Editing a minibinder against a LemA family protein

The target is a LemA family protein from Roseobacteraceae.

Target sequence: MSATRHILDGLAAVDPRIWQAVIAGLFVAVGWIVNGAQMRRDAARLRREQREDVQRALVAEIKHYLEVLEGEDLNAAWEAMQPRIAEGYVPFLPTEYNDMVFQSVLDNIHILPKEVIDPVVKYYSQLNAIEVQIADSRLKPFVEGTDEASRKRREIAYFQYLQMKQRARTYAIDALKHLGADPAISSPGSARSDR

Starting binder: SEKEEKAKEIYKEIIKLFFKALKTGPLTFKKFYVKAFQIIDNPDDSPLEKMEKIMAAYADFVKENGDDNQDVKKFLAKLFKLLEELNAL

Folding the sequences together gives this model.
Amino acid sequence: MSATRHILDGLAAVDPRIWQAVIAGLFVAVGWIVNGAQMRRDAARLRREQREDVQRALVAEIKHYLEVLEGEDLNAAWEAMQPRIAEGYVPFLPTEYNDMVFQSVLDNIHILPKEVIDPVVKYYSQLNAIEVQIADSRLKPFVEGTDEASRKRREIAYFQYLQMKQRARTYAIDALKHLGADPAISSPGSARSDR
Amino acid sequence: SEKEEKAKEIYKEIIKLFFKALKTGPLTFKKFYVKAFQIIDNPDDSPLEKMEKIMAAYADFVKENGDDNQDVKKFLAKLFKLLEELNAL
């Protein structure tokens, strides 16, 4: 009888607010566990949807510039420009911005399938080399010299610029093939179990 | 294989390093980064041969631009760590 009363007196001494706080904390912890599991499942679906959207956006970006490149007659451009540069004309290389989608996904390059990364990177690396060549063509060493060496440097630089565009054309075609062959992009059979 | 998958992950880190570097800094740094990436892209060279060629390109860069290029030095330290990891596979 004495031990039972001490136990009851000890339980009665516990502030009901403490018990309420413990119970509330348990419900919050359970809520966090359940919410965390739901958030992980939603995140996995979002990653798959983001990958598919990114690949479609990359295809569109690459196709857009490929249409521009295929519309250019690079041999005719060289034949028209080379004599003018040799006589002292400073060629104008137009600024182009054709990598906005790629830059937006660079921090998450792992979202791309492994087999498509290499051809996509080759294409965009070539675009960056072209951008550097264009920017260099704005600088005083390129534009201001009037001697034979300066004219020769411009001629070589313009030829290299056209070669870079030809390589970009080739790399764009290769990148599109790898992106177009990916079942996640082009196939109604993208019904793999993890999708 | 496990080595092949690890090499692909190292390659992805090299790609991120280059394209971030190419969007920042003055044009002279970007010229060096373009040259360095062309060296990386050569399939015939080992990671050690690539490091040697990139150091030669860096020597030319220093000759033209001086030795106070902290961002390029940080870039090279990161790149060479990745190339050493790739070579150890």

Every structure and outcome described here is a computational prediction, not a measurement.

Round 1. Hypothetically, would Phe19Met + Leu27Val + Lys31Trp make the starting binder worse at binding the target or better?

Result: Far worse, by prediction. Originally, Phe19 in the binder's first helix nestles among target Phe102, Leu106, Val121, Tyr124 and Ser125. In the second helix, Leu27 lies against target Val132, Ala135, Asp136 and Leu139, and Lys31 forms a salt bridge with target Asp136. The variant cannot be placed reliably, so its contacts are unknown, and no single edit takes the blame. The starting binder remains the parent, the design on which further edits are made.

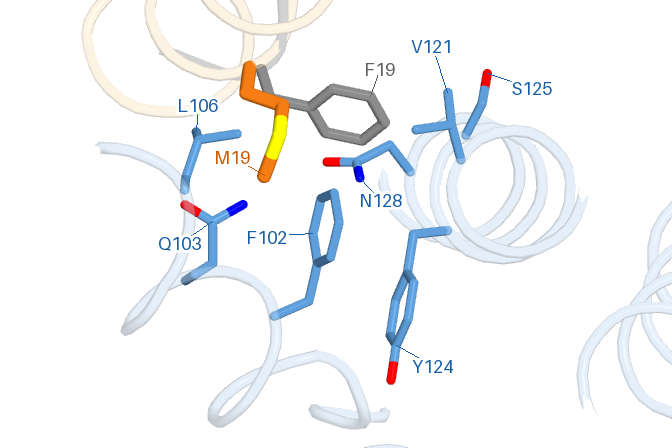
Phe19Met is overlaid on the parent's pose near target Phe102, Leu106 and Tyr124, with the old side chain gray, the new one orange and target residues blue. Each close-up shows one of several predicted models, with close polar atoms joined by dashes; some don't hold up in repeat predictions, and the text doesn't count them.

Round 2. Would you expect Tyr11Arg + Lys20Arg + Asp71Glu to loosen the parent's hold on the target?

Result: No, the predicted hold tightens. In the first helix, Arg11 replaces tyrosine's hydrogen bond to target Asp118 with a salt bridge, while Arg20 keeps lysine's bridge to target Asp107. Position 71, in the fourth helix, has no lasting target contact either way. The new charge pair may help, but the edits are not separated here. All three carry forward.

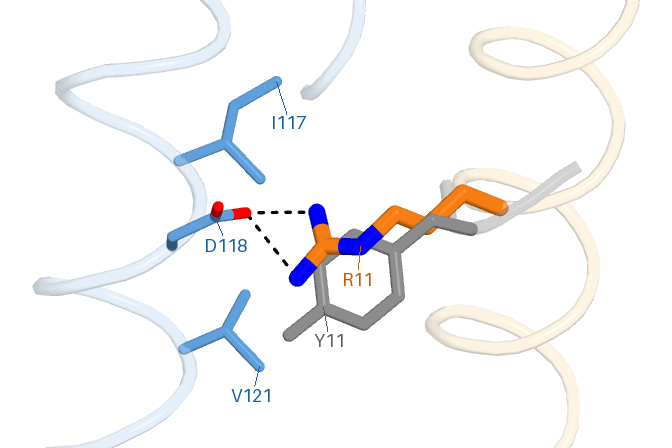
Tyr11Arg is shown with target Ile117, Asp118 and Val121.

Round 3. Would Asp41Leu be a gain or a loss for predicted binding?

Result: A large gain. Asp41, in the second helix, only grazes target Lys122, whereas leucine brushes target Val121, Lys122 and Ser125. Such light contacts hardly explain the size of the gain. Possibly leucine avoids the cost of stripping water from a charge beside the target's nonpolar Val121. Leu41 joins the parent.

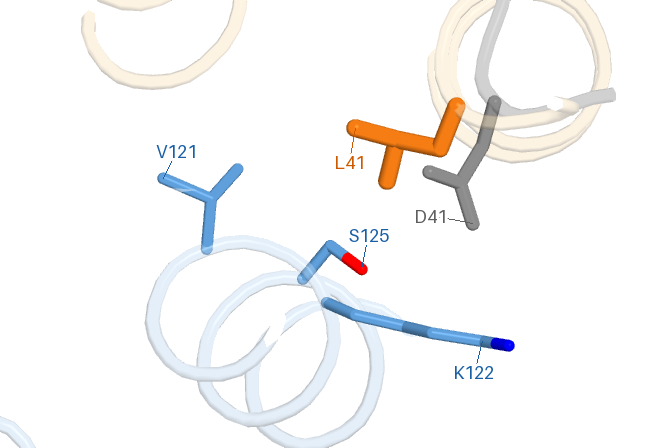
Asp41Leu is shown with target Val121, Lys122 and Ser125.

Round 4. Does modelled binding survive Thr28Glu intact?

Result: Yes, essentially intact. Neither threonine nor glutamate at this second-helix position keeps contact with the target, which probably explains why the added charge matters little. The parent keeps Thr28.

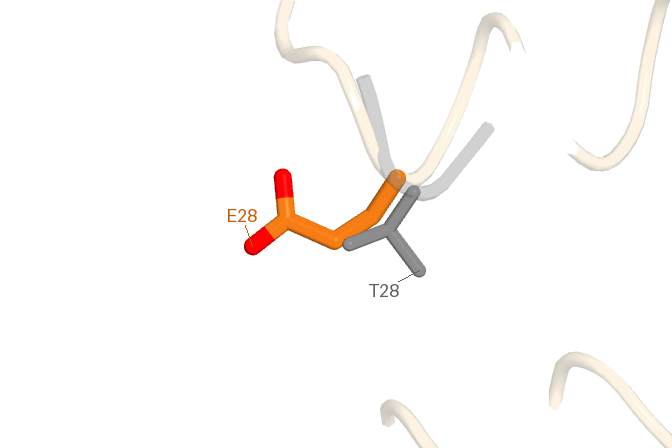
Thr28Glu is shown with no target residue near enough to draw.

Round 5. Is predicted binding diminished in the Lys23Tyr variant?

Result: Yes, diminished. Lys23, in the first helix, pairs with target Asp99 and rests against target Gln103. With tyrosine the binder adopts a different pose, in which Tyr23 hydrogen-bonds to target Glu61 and touches target His64, Asn98 and Met100. The lost positive charge may have helped fix the original orientation. Lys23 stays.

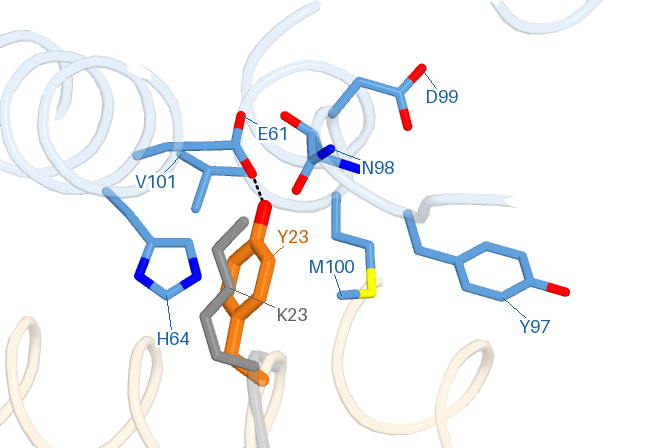
Lys23Tyr is shown near target Glu61, His64, Asn98 and Met100, with the parent overlaid on the variant's pose.

Round 6. In the computational model, does Lys12Val tighten or loosen the complex?

Result: It tightens the modelled complex. Lys12, in the first helix, touches target Ile109 and His110, while valine touches only His110. Nearby, however, new hydrogen bonds reach the target backbone, from binder Lys8 to His110 and Leu112, and from binder Lys16 to Asp107. A compact, uncharged side chain may let the helix settle closer. Val12 carries forward.

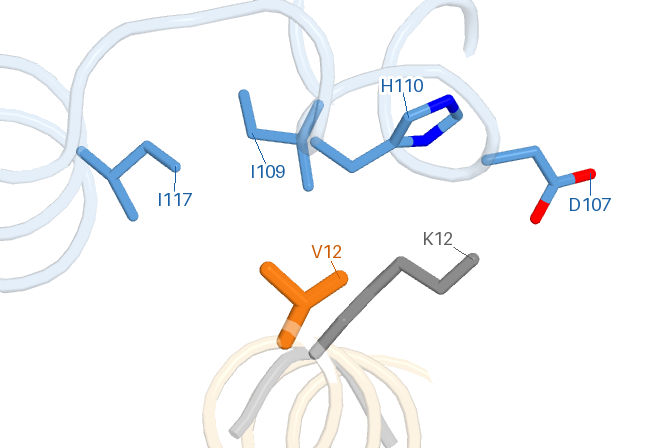
Lys12Val is shown with target Asp107, Ile109, His110 and Ile117.

Round 7. Hypothetically, would Phe37Leu + Pro43Ser + Gln70Lys make binding worse or better?

Result: Neither, as predicted. In the second helix, Phe37 meets target Val121 and Ser125, while the smaller leucine reaches only Ser125. Binder positions 43, in a loop, and 70, in the fourth helix, have no stable target contact before or after. Binder Lys31 gains contact with target Val132, and binder Lys23 lets go of target Asp99, Gln103 and Glu131, so its salt bridges appear dispensable here. The parent stands.

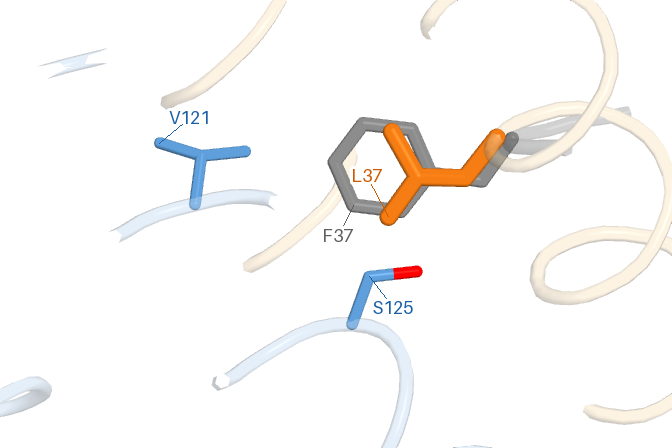
Phe37Leu is shown with target Val121 and Ser125.

Round 8. Would you expect Phe19Tyr to loosen the binder's hold?

Result: No, the computed hold is about the same. Tyrosine stays against target Phe102, Leu106, Tyr124 and Asn128, trades target Val121 and Ser125 for Asp99 and Gln103, and hydrogen-bonds to Asp99 and Asn128. The polar gains may offset the lost packing. Phe19 stays.

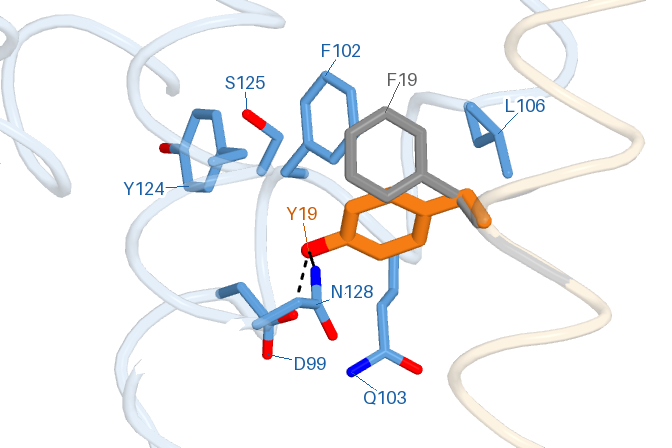
Phe19Tyr is shown with target Asp99, Phe102, Leu106, Tyr124 and Asn128.

Round 9. Would Leu27Tyr be a gain or a loss for predicted binding?

Result: Neither one. In the current parent, Leu27 touches only target Leu139. Tyrosine keeps that contact, adds target Ala135 and hydrogen-bonds to the backbone of target Asp136. There seems to be room for a ring, though the contacts do not explain why it brings no benefit. Leu27 stays.

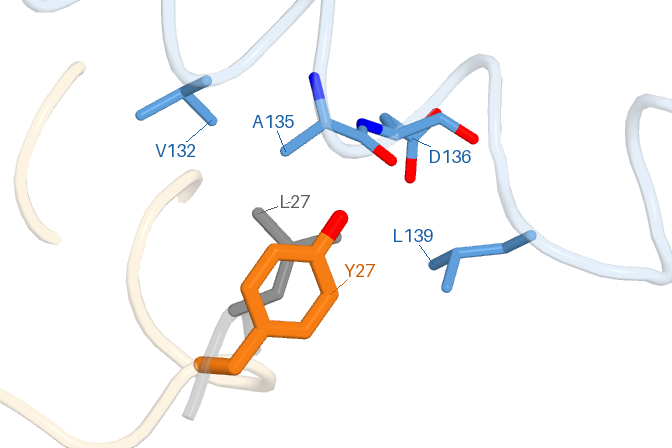
Leu27Tyr is shown with target Val132, Ala135, Asp136 and Leu139.

Round 10. Does modelled binding survive Val12Asp intact?

Result: No, it is predicted to weaken greatly. Val12 rests against target His110, but the aspartate variant has no trustworthy placement to inspect. A short, charged side chain plausibly loses water without compensation near the target's nonpolar Ile109 and Ile117. Val12 stays.

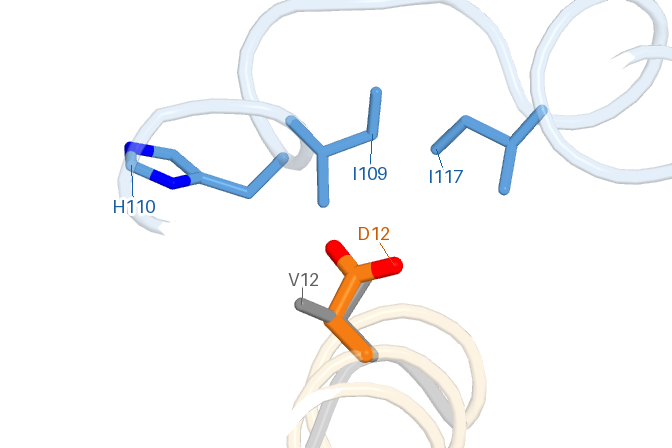
Val12Asp is overlaid on the parent's pose beside target Ile109, His110 and Ile117.

Round 11. Is predicted binding diminished in the Arg11Tyr + Val12Ile + Lys63Ala variant?

Result: No, it is about level. Arg11 no longer holds a steady target contact in this parent, while Tyr11 leans on target Lys114 and hydrogen-bonds to target Asp118. Ile12 adds target Ile109 and Ile117 to valine's contact with His110, but binder Lys16 loses its backbone bond to target Asp107. Position 63, in the third helix, engages the target in neither form. Gains and losses may cancel, and the parent stands.

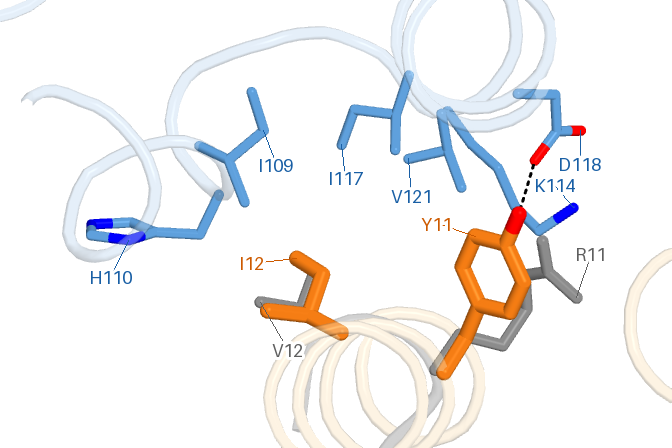
Val12Ile and Arg11Tyr are shown with target Ile109, His110, Lys114, Ile117 and Asp118.

Round 12. In the computational model, does Arg11Tyr + Arg20Lys + Phe37Leu tighten or loosen the complex?

Result: Neither; the modelled complex holds about as well. Tyr11 again meets target Lys114 and Asp118, and Lys20 preserves the bridge to target Asp107. As in round 7, Leu37 gives up target Val121 and binder Lys23 loses its salt bridges, with no evident net cost. None of these edits is kept.

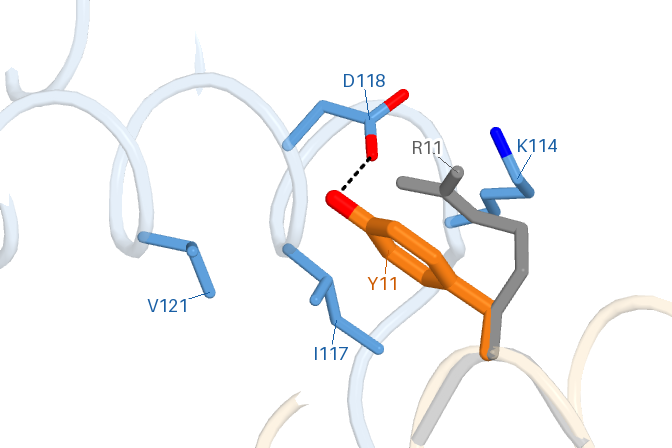
Arg11Tyr is shown with target Lys114, Ile117, Asp118 and Val121.

Round 13. Hypothetically, would Phe19Met alone make binding worse or better?

Result: Neither better nor worse in the prediction. Methionine retains target Phe102, Leu106, Tyr124 and Ser125 while losing Val121 and Asn128, so a flexible nonpolar chain seems able to replace the ring. This points suspicion for round 1 toward Leu27Val, Lys31Trp or the combination, although the parent has since changed. Phe19 stays.

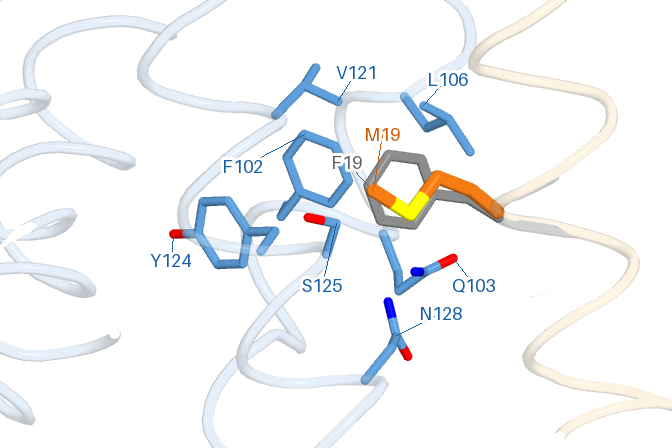
Phe19Met is shown with target Phe102, Leu106, Val121, Tyr124 and Ser125.

Round 14. Would you expect Arg20Lys alone to loosen the binder's hold?

Result: No, the predicted hold is much the same. Arg20 pairs with target Asp107, whereas lysine here makes no lasting contact. That bridge seems to contribute little, perhaps because water competes for both charges. Arg20 stays.

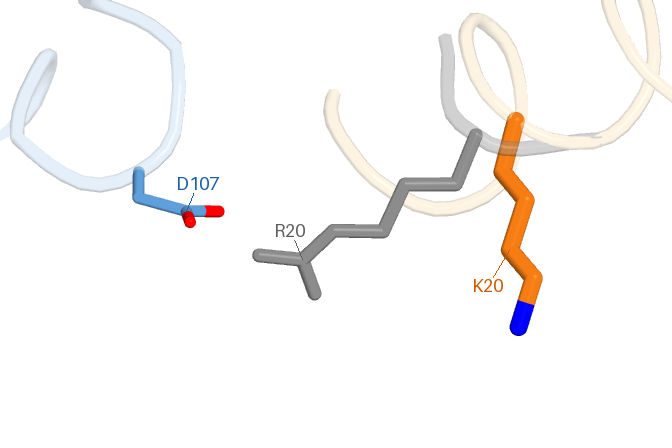
Arg20Lys is shown with target Asp107.

Round 15. Would Val34Trp be a gain or a loss for predicted binding?

Result: A large loss. Val34, in the second helix, fits against target Ala129 and Val132. Tryptophan keeps only Ala129, and binder Phe37 and Leu41 both lose target Val121. The bulky ring probably props the helix away from the target. Val34 stays.

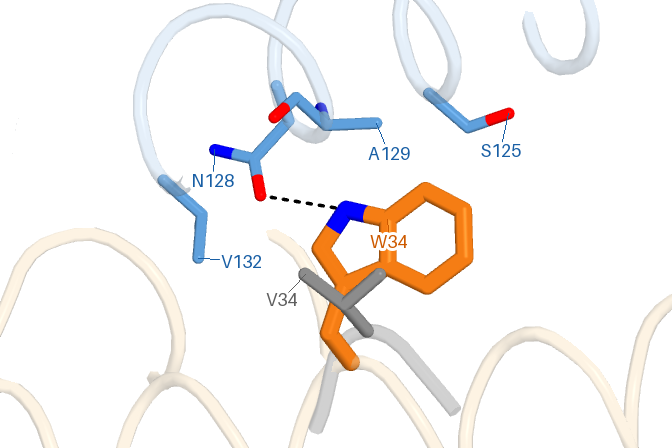
Val34Trp is shown with target Ser125, Asn128, Ala129 and Val132.

The best design overall comes from round 6. It carries Tyr11Arg + Lys12Val + Lys20Arg + Asp41Leu + Asp71Glu and is predicted to bind far better than the start, with a confidently modelled interface.

Final binder: SEKEEKAKEIRVEIIKLFFRALKTGPLTFKKFYVKAFQIILNPDDSPLEKMEKIMAAYADFVKENGDDNQEVKKFLAKLFKLLEELNAL

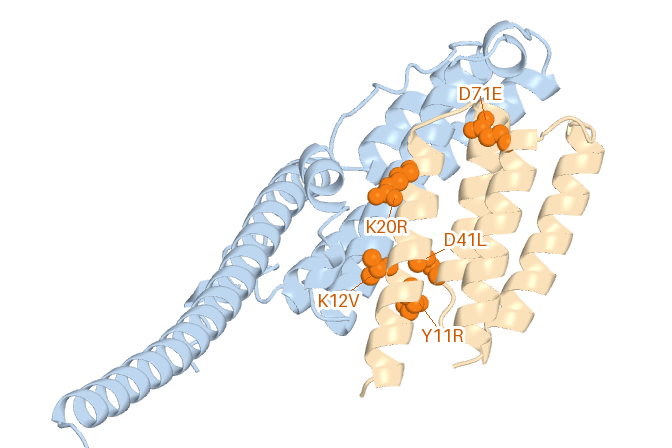
The final complex is shown with the target pale blue, the binder pale orange and side chains that differ from the start as orange spheres.

What does this target want from a binder?

The predictions favor two helices presenting a largely nonpolar face. On the first, Ile15 and Phe19 cover the target patch around Phe102, Leu106, Val121 and Tyr124, with tyrosine or methionine serving about equally at 19. Binder position 12 favors valine over lysine, and isoleucine appears acceptable. On the second helix, the models favor compact valine at 34 and leucine over aspartate at 41, while accepting leucine or an aromatic ring at 27 and 37.

Around this face, binder Lys8 and Lys16 bond to the target backbone, and binder Arg20, Lys23 and Lys31 meet acidic target residues. The bridges from 20 and 23 can lapse with little predicted cost, although tyrosine at 23 is disfavored. Above all, the predictions advise against aspartate at 12 or 41, tryptophan's bulk at 34, and the combination Phe19Met + Leu27Val + Lys31Trp.